Designing a nanobody against a Leifsonia flavodoxin-like domain-containing protein

Target, the flavodoxin-like domain-containing protein from Leifsonia: MRKVIYAGTAFYTGDRISAAILEYASALARQGMSETAFVPARTVTGEFGDVEVLLGPASQLVSEPSDKDWDDIVDDEFAQHLEQSSAKLAPMRPGFLPENQATSQWDDF

Starting nanobody, numbered sequentially along the chain: QVQLVESGGGLVQVGGSLRLSCVVSGSTFGGRPIGWYRQAPGKRREMVADIFGLLFDNYAGSVKGRFTISRDNAKKTSYLQMNNVKPEDTGVYYCRLAGAKSYWGQGTQVTVSS

The two are predicted to dock like this:
Amino acid sequence: MRKVIYAGTAFYTGDRISAAILEYASALARQGMSETAFVPARTVTGEFGDVEVLLGPASQLVSEPSDKDWDDIVDDEFAQHLEQSSAKLAPMRPGFLPENQATSQWDDF
Amino acid sequence: QVQLVESGGGLVQVGGSLRLSCVVSGSTFGGRPIGWYRQAPGKRREMVADIFGLLFDNYAGSVKGRFTISRDNAKKTSYLQMNNVKPEDTGVYYCRLAGAKSYWGQGTQVTVSS
């Protein structure tokens, strides 16, 4: 369970969820892009629901250990979608052709 | 209260096309993940396509290149364009609005005939 602080307001979400959000926000910011995400979270009073968060260059997110004795929020579908979206925003390495070979014998170790 | 209503199902010939619609009411729509799932008789419900956020679409391998998911945020509607349908596409198609709590429609039947 992580405490996420955004714009002076805190919400609580899962360990994997918070990591995925920070990674996606970073990926969006590097591309000059923004997106609204509906994050599975609890408020400071423990009410569970979606928190609507703007992710992008202006997002100042801080994730710290939770100060609540609550079970972790697990939403692997949400986290996986963000992790995959972050990977799609990653730039291709300069000077290389796209890598899609199963047996690249001179690049792998 | 959140409602999802699918429409556009029916009988379609092999190789034909069909467009399904899902209208969402009673919830914020834009930015919420929305998807289409299907269930054939005697089989588990499976993901067909989804839109996660505003930027990216995902498809089951069996429908890539044939089906297209889209959304119209002004109408709170998701569409599934089904092209070049095959007999294995027969089933009940459900839309899902995902989030901390998921909401499902009651489904629309698609039947592919030879």
């Amino acid at each position: 369970m992580r405490k996420v602080i955004y714009a002076g307001t805190a919400f609580y979400t899962g360990d994997r969820i918070s990591a995925a959000i920070l990674e996606y926000a970073s990926a969006l910011a590097r591309q000059g892009m923004s997106e609204t995400a509906f994050v599975p979270a609890r408020t400071v009073t423990g009410e569970f629901g979606d928190v609507e968060v703007l992710l992008g260059p202006a997002s100042q997110l801080v994730s710290e250990p939770s100060d609540k004795d609550w079970d972790d929020i697990v939403d692997d579908e949400f986290a996986q979608h963000l992790e995959q979206s972050s990977a799609k925003l990653a730039p291709m390495r300069p000077g290389f052709l796209p890598e899609n070979q199963a047996t690249s014998q001179w690049d792998d170790f | 209260q959140v409602q999802l209503v699918e429409s556009g199902g029916g009988l379609v010939q092999v190789g034909g096309s069909l467009r399904l619609s899902c209208v969402v009411s009673g919830s914020t729509f834009g930015g919420r993940p929305i998807g289409w799932y299907r269930q054939a008789p005697g089989k588990r419900r499976e993901m067909v396509a989804d839109i996660f956020g505003l930027l990216f679409d995902n498809y089951a391998g069996s429908v890539k290149g044939r089906f297209t998911i889209s959304r119209d945020n002004a109408k709170k509607t998701s569409y599934l364009q089904m092209n070049n349908v095959k007999p294995e596409d027969t089933g009940v198609y459900y839309c899902r609005l995902a989030g901390a709590k998921s909401y499902w429609g009651q489904g629309t039947q698609v039947t592919v005939s030879s």

All structures and all effects on binding described here come from computation, not from experiment.

1. The starting nanobody is the first template, the design on which changes are made and against which they are judged. T28P replaces a CDR1 threonine that rests against target F38. Predicted binding stays about the same. The proline makes no lasting contact with the target, which suggests that the threonine's contact contributes little. The template keeps T28.

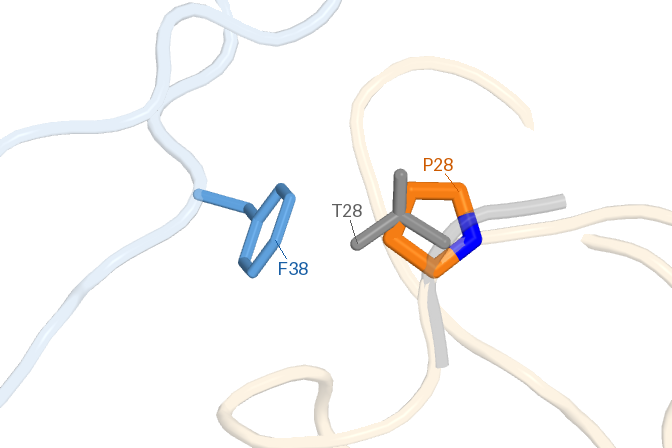
T28P beside target F38, with the old side chain in gray, the new one in orange and the target in blue. In every panel, a dashed line is a polar contact in that particular model; a bond that most other predictions lack is treated as absent in the text.

2. F52I alters a CDR2 phenylalanine that lies against F78, H81 and L82 on a target helix. The change is predicted to weaken binding and is dropped. No reliable bound arrangement emerges, so new contacts cannot be assigned. Isoleucine is also hydrophobic, but its smaller, branched side chain probably cannot cover this patch as a flat ring does.

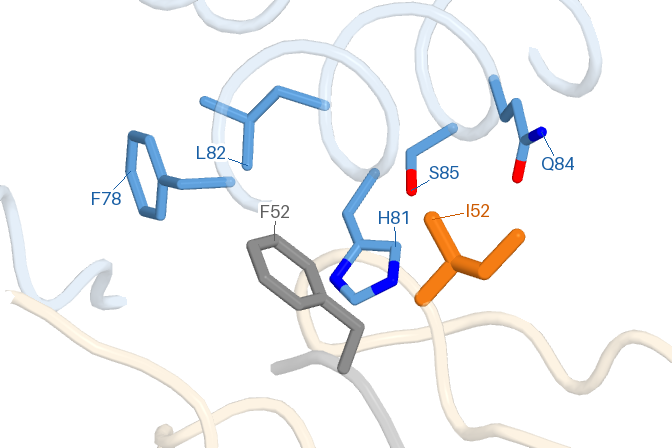
F52I with target F78, H81, L82, Q84 and S85.

3. G31Y+R32E+D57Y spans two loops. In CDR1, G31 grazes target T36 and F38, while R32 leans on F38 and forms a salt bridge with target D50. In CDR2, D57 just reaches target K88. Together the changes are predicted to weaken binding greatly, and the template stands. The variant's placement is uncertain. Repulsion between E32 and target D50 is plausible, as is crowding by the tyrosines, but their effects cannot be separated.

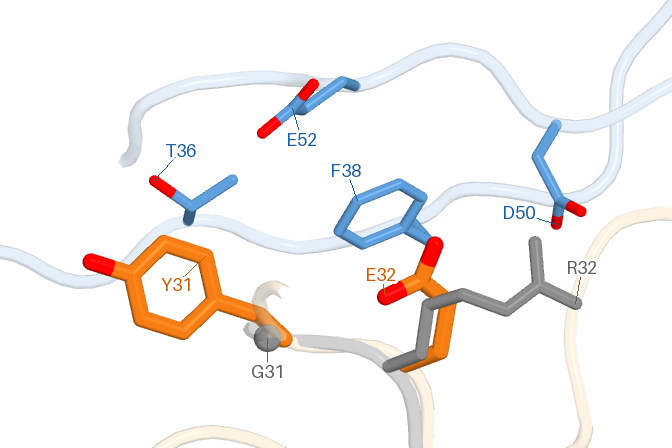
R32E and G31Y, overlaid on the template's pose, with target T36, F38, D50 and E52.

4. R96L exchanges the CDR3 arginine that forms a salt bridge with target E77. Leucine here is predicted to weaken binding, so R96 stays. The complex cannot be modelled with confidence, but a nonpolar side chain offers a carboxylate neither charge nor hydrogen bonds, and E77 probably loses a useful partner.

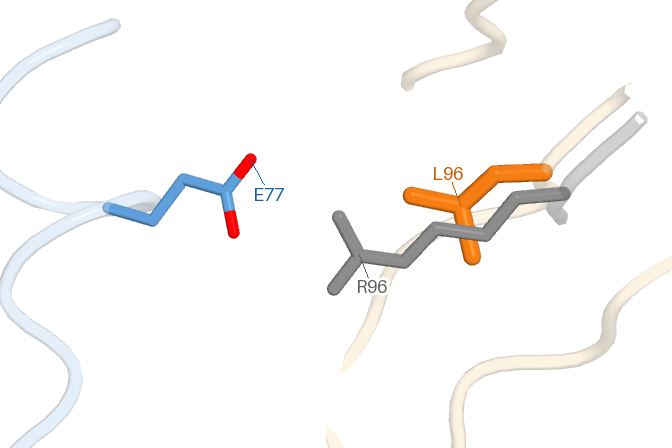
R96L with target E77.

5. D50Y changes the nanobody's own D50, a CDR2 residue hydrogen-bonded to target H81. Binding is predicted to be essentially unaffected, and the aspartate is retained. The tyrosine lies against H81, which binder F52 no longer contacts. Elsewhere, binder Y37, F52 and D57 gain contacts with target E77, Y24 and K88, respectively. The gains and losses appear to cancel.

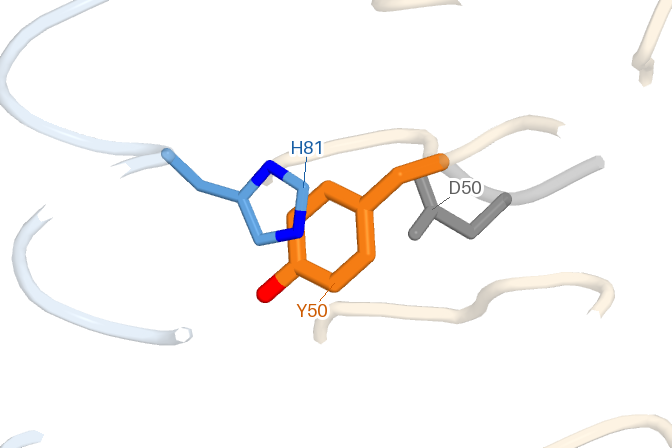
Binder D50Y with target H81.

6. R32K+F56S+A98K makes a change in each CDR. R32 contacts target F38 and D50, F56 lies across target S85, K88 and L89, and A98 has no consistent partner. The combination is predicted to strengthen binding greatly and becomes the template. K32 preserves the arginine's contacts, S56 hydrogen-bonds to target H81, and K98 forms a salt bridge with target D75 while lying along E77. Among other shifts, binder L55 gains a backbone hydrogen bond to target K88, while binder Y37 and D50 lose their hydrogen bonds. A positive charge near two acids and a small polar group beside the helix could both help, but no single change can take the credit.

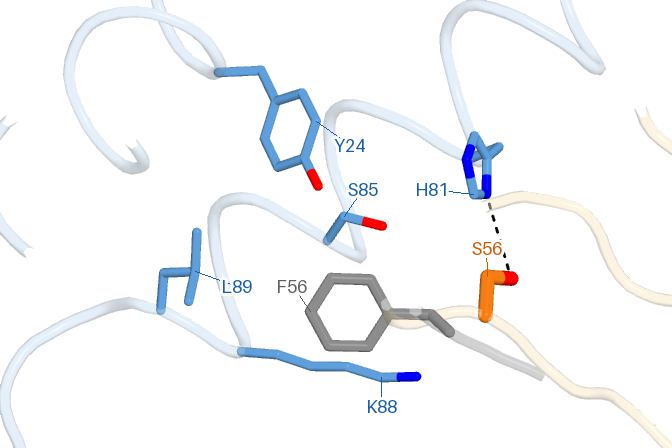
F56S with target Y24, H81, S85, K88 and L89.

7. R96K returns to the arginine paired with target E77. This change is predicted to weaken binding sharply and is discarded. K96 finds no stable contact, and binder K98 moves its salt bridge from target D75 to E77. Since both leucine and lysine fall short, the position seems to need more than bulk or charge, probably arginine's reach and its forked hydrogen-bonding group.

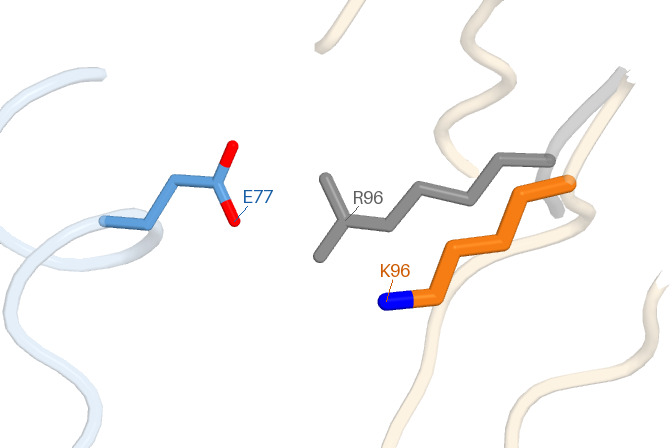
R96K with target E77.

8. G99P replaces a CDR3 glycine that only brushes target D50 and D75. Weaker binding is predicted, so the glycine remains. Proline meets target F38, P40, D50 and F78, but binder F52 and K98 both lose their packing against target E77. Its ring restricts the backbone and may hold the loop in a less suitable shape, at a cost the added contacts do not repay.

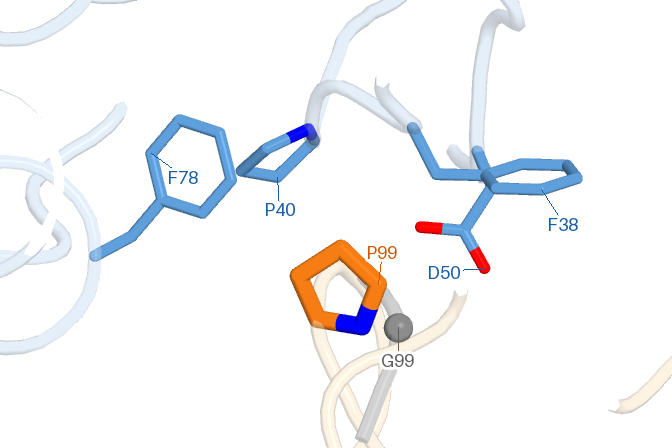
G99P with target F38, P40, D50 and F78.

9. L54S alters a CDR2 leucine that rests on target E35 and also makes a backbone hydrogen bond with it. The change is predicted to strengthen binding and joins the template. Serine itself hardly contacts E35, and the gains appear in CDR1: T28 settles against target F38, G31 forms a backbone-to-backbone hydrogen bond with F38, and P33 meets target H81. Removing a bulky hydrophobic group from beside an acid may let the nanobody sit better along the target's strand.

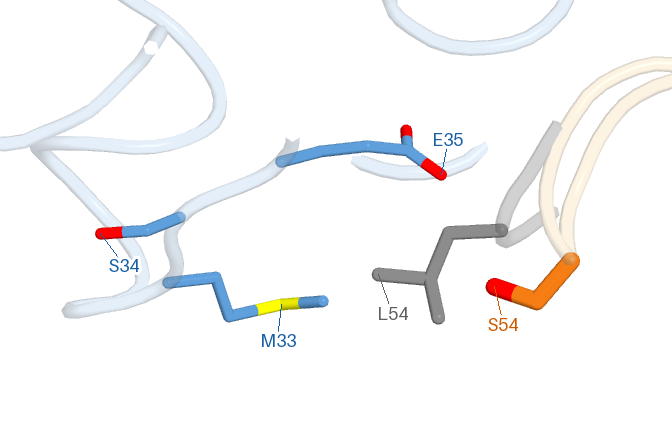
L54S with target M33, S34 and E35.

10. P33I replaces the CDR1 proline lying against target F78 and H81. Isoleucine is predicted to strengthen binding by a wide margin, and this variant takes over as the template. I33 keeps both contacts and extends to target E77. Binder F52 now meets target F78, S54 makes a backbone hydrogen bond to target E35, and N58 hydrogen-bonds to target H81. The larger hydrophobic side chain probably fills the space against the helix more fully, and a freer backbone may also help.

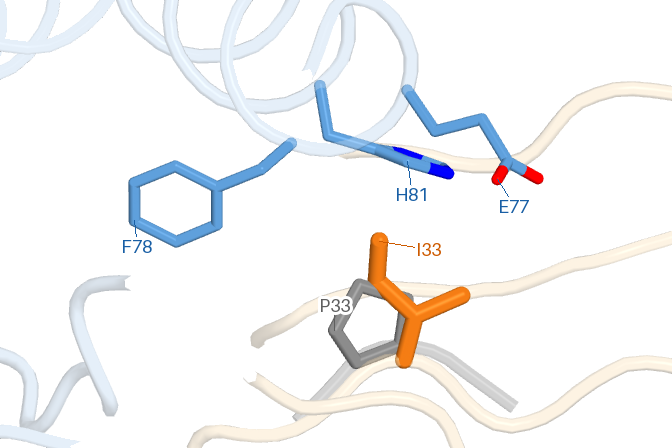
P33I with target E77, F78 and H81.

11. D57G removes a CDR2 side chain at a position with only glancing contacts to target H81, Q84 and K88. It is predicted to weaken binding and is not adopted. Glycine still skims K88, but binder L55 loses its backbone hydrogen bond to that residue, and S56 trades a bond to the H81 backbone for one to K88. Glycine's flexibility may unsettle a loop whose other residues make the important contacts.

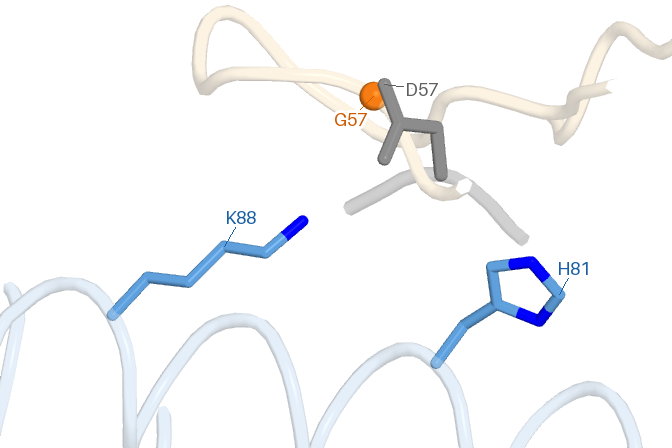
D57G with target H81 and K88.

12. In T28P+K32Y+D57T, the outgoing T28 and K32 both touch target F38, K32 pairs with target D50, and D57 skirts the helix. Predicted binding scarcely moves, and the template is unchanged. P28 and Y32 both rest on F38, Y32 also lies against target D50 and hydrogen-bonds to it, and T57 makes a backbone hydrogen bond to target Q84. The salt bridge at position 32 thus seems replaceable, at least alongside these other changes.

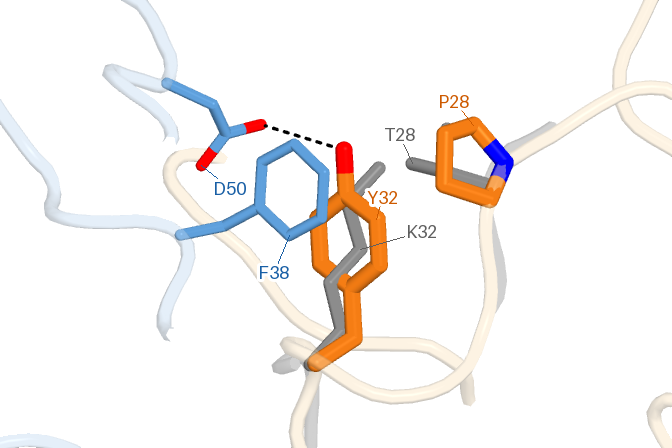
K32Y and T28P with target F38 and D50.

13. K98R swaps the CDR3 lysine that pairs with target D75 and lies along E77. The swap is predicted to weaken binding, so lysine is kept. Arginine maintains the packing and forms salt bridges with both acids. These contacts do not explain the result.

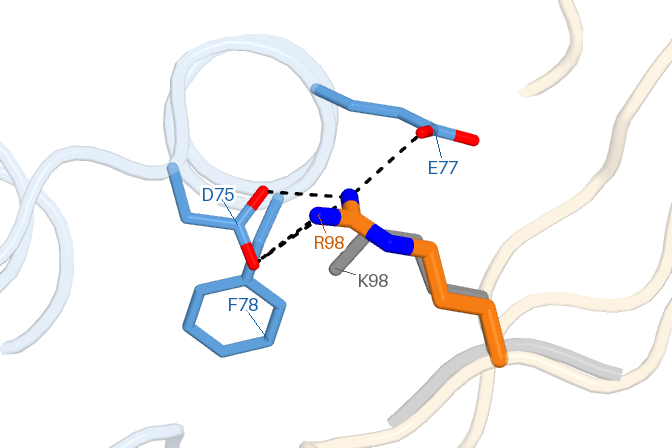
K98R with target D75, E77 and F78.

14. K98H changes the same lysine, again beside target D75 and E77. Histidine is predicted to leave binding much as it is, and the template keeps K98. The ring rests against D75 and hydrogen-bonds to it. Taken with the arginine variant, this suggests that a well-fitting polar partner for D75 matters more than a full positive charge.

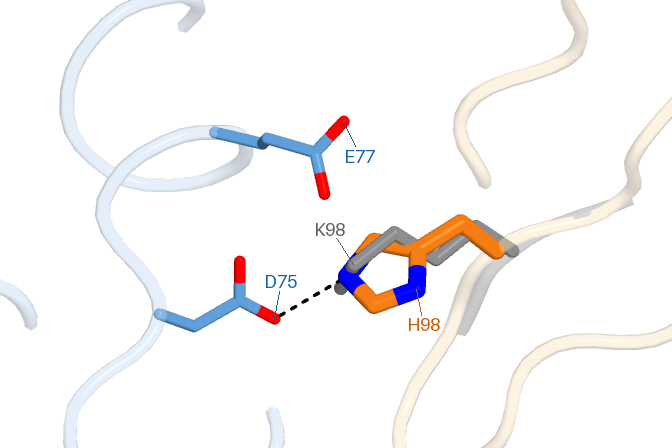
K98H with target D75 and E77.

15. K32R+S54L+S56F restores three starting residues. In the template, K32 contacts target F38 and D50, S54 has its backbone bond to target E35, and S56 hydrogen-bonds to target H81 and Q84. The set is predicted to weaken binding severely and is rejected. R32 makes the same contacts as lysine, but L54 has no dependable contact, F56 lies on target S85 and K88 instead, and binder F52 loses target A37 and F78. Bulk in CDR2 is the likelier cause, in line with variant 9, although this combination isolates no single change.

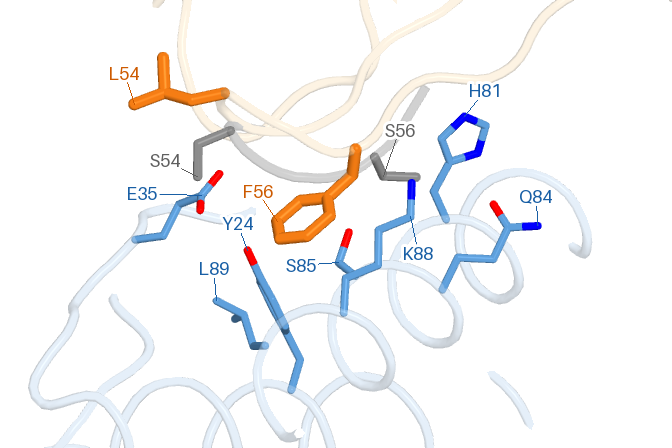
S56F and S54L with target residues including E35, H81, Q84, S85 and K88.

16. S56T adds a methyl group to the serine that nestles against target H81 and hydrogen-bonds to its backbone, its side chain and target Q84. The addition is predicted to weaken binding, and serine stays. Threonine keeps a bond to H81 and gains one to target S85, with packing on Q84, S85 and K88, but loses the bonds to Q84 and the H81 backbone. Like phenylalanine, it sits farther along the helix, suggesting that the niche beside H81 suits a very small side chain.

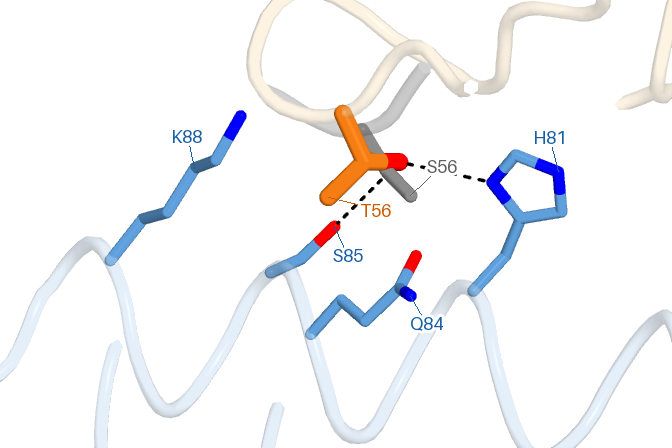
S56T with target H81, Q84, S85 and K88.

The best design overall is variant 10, which carries R32K+P33I+L54S+F56S+A98K. It is predicted to bind far more strongly than the starting nanobody, and its interface is modelled with confidence.

Final sequence: QVQLVESGGGLVQVGGSLRLSCVVSGSTFGGKIIGWYRQAPGKRREMVADIFGSLSDNYAGSVKGRFTISRDNAKKTSYLQMNNVKPEDTGVYYCRLKGAKSYWGQGTQVTVSS

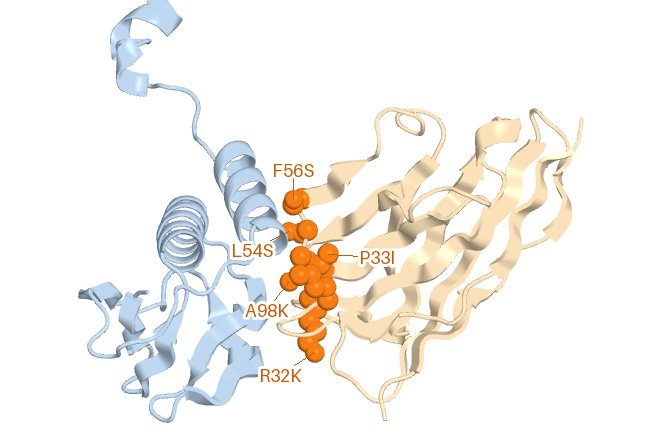
The whole final complex, with the target in pale blue, the nanobody in pale orange and side chains that differ from the start as orange spheres.

The predictions favor a binder that covers the target's helix around F78 and H81, using isoleucine at binder position 33 and an aromatic ring at 52. Beside this hydrophobic core they favor small polar residues, with serine at 54 near target E35 and serine at 56 bonding to target H81 and Q84, as binder N58 also does. The target's acidic E77 and D75 are best served by arginine at 96 and lysine at 98, where histidine does about as well. Along the target's strands, binder G31 and A100 make backbone hydrogen bonds to F38 and D50, respectively, and position 32 suits a side chain that can both rest on F38 and bond to target D50.

The predictions disfavor isoleucine at binder position 52, leucine at 54, added bulk at 56, glycine at 57 and proline at 99, and possibly an acid at 32. Even conservative swaps call for care, since lysine at 96, arginine at 98 and threonine at 56 are each predicted to weaken binding.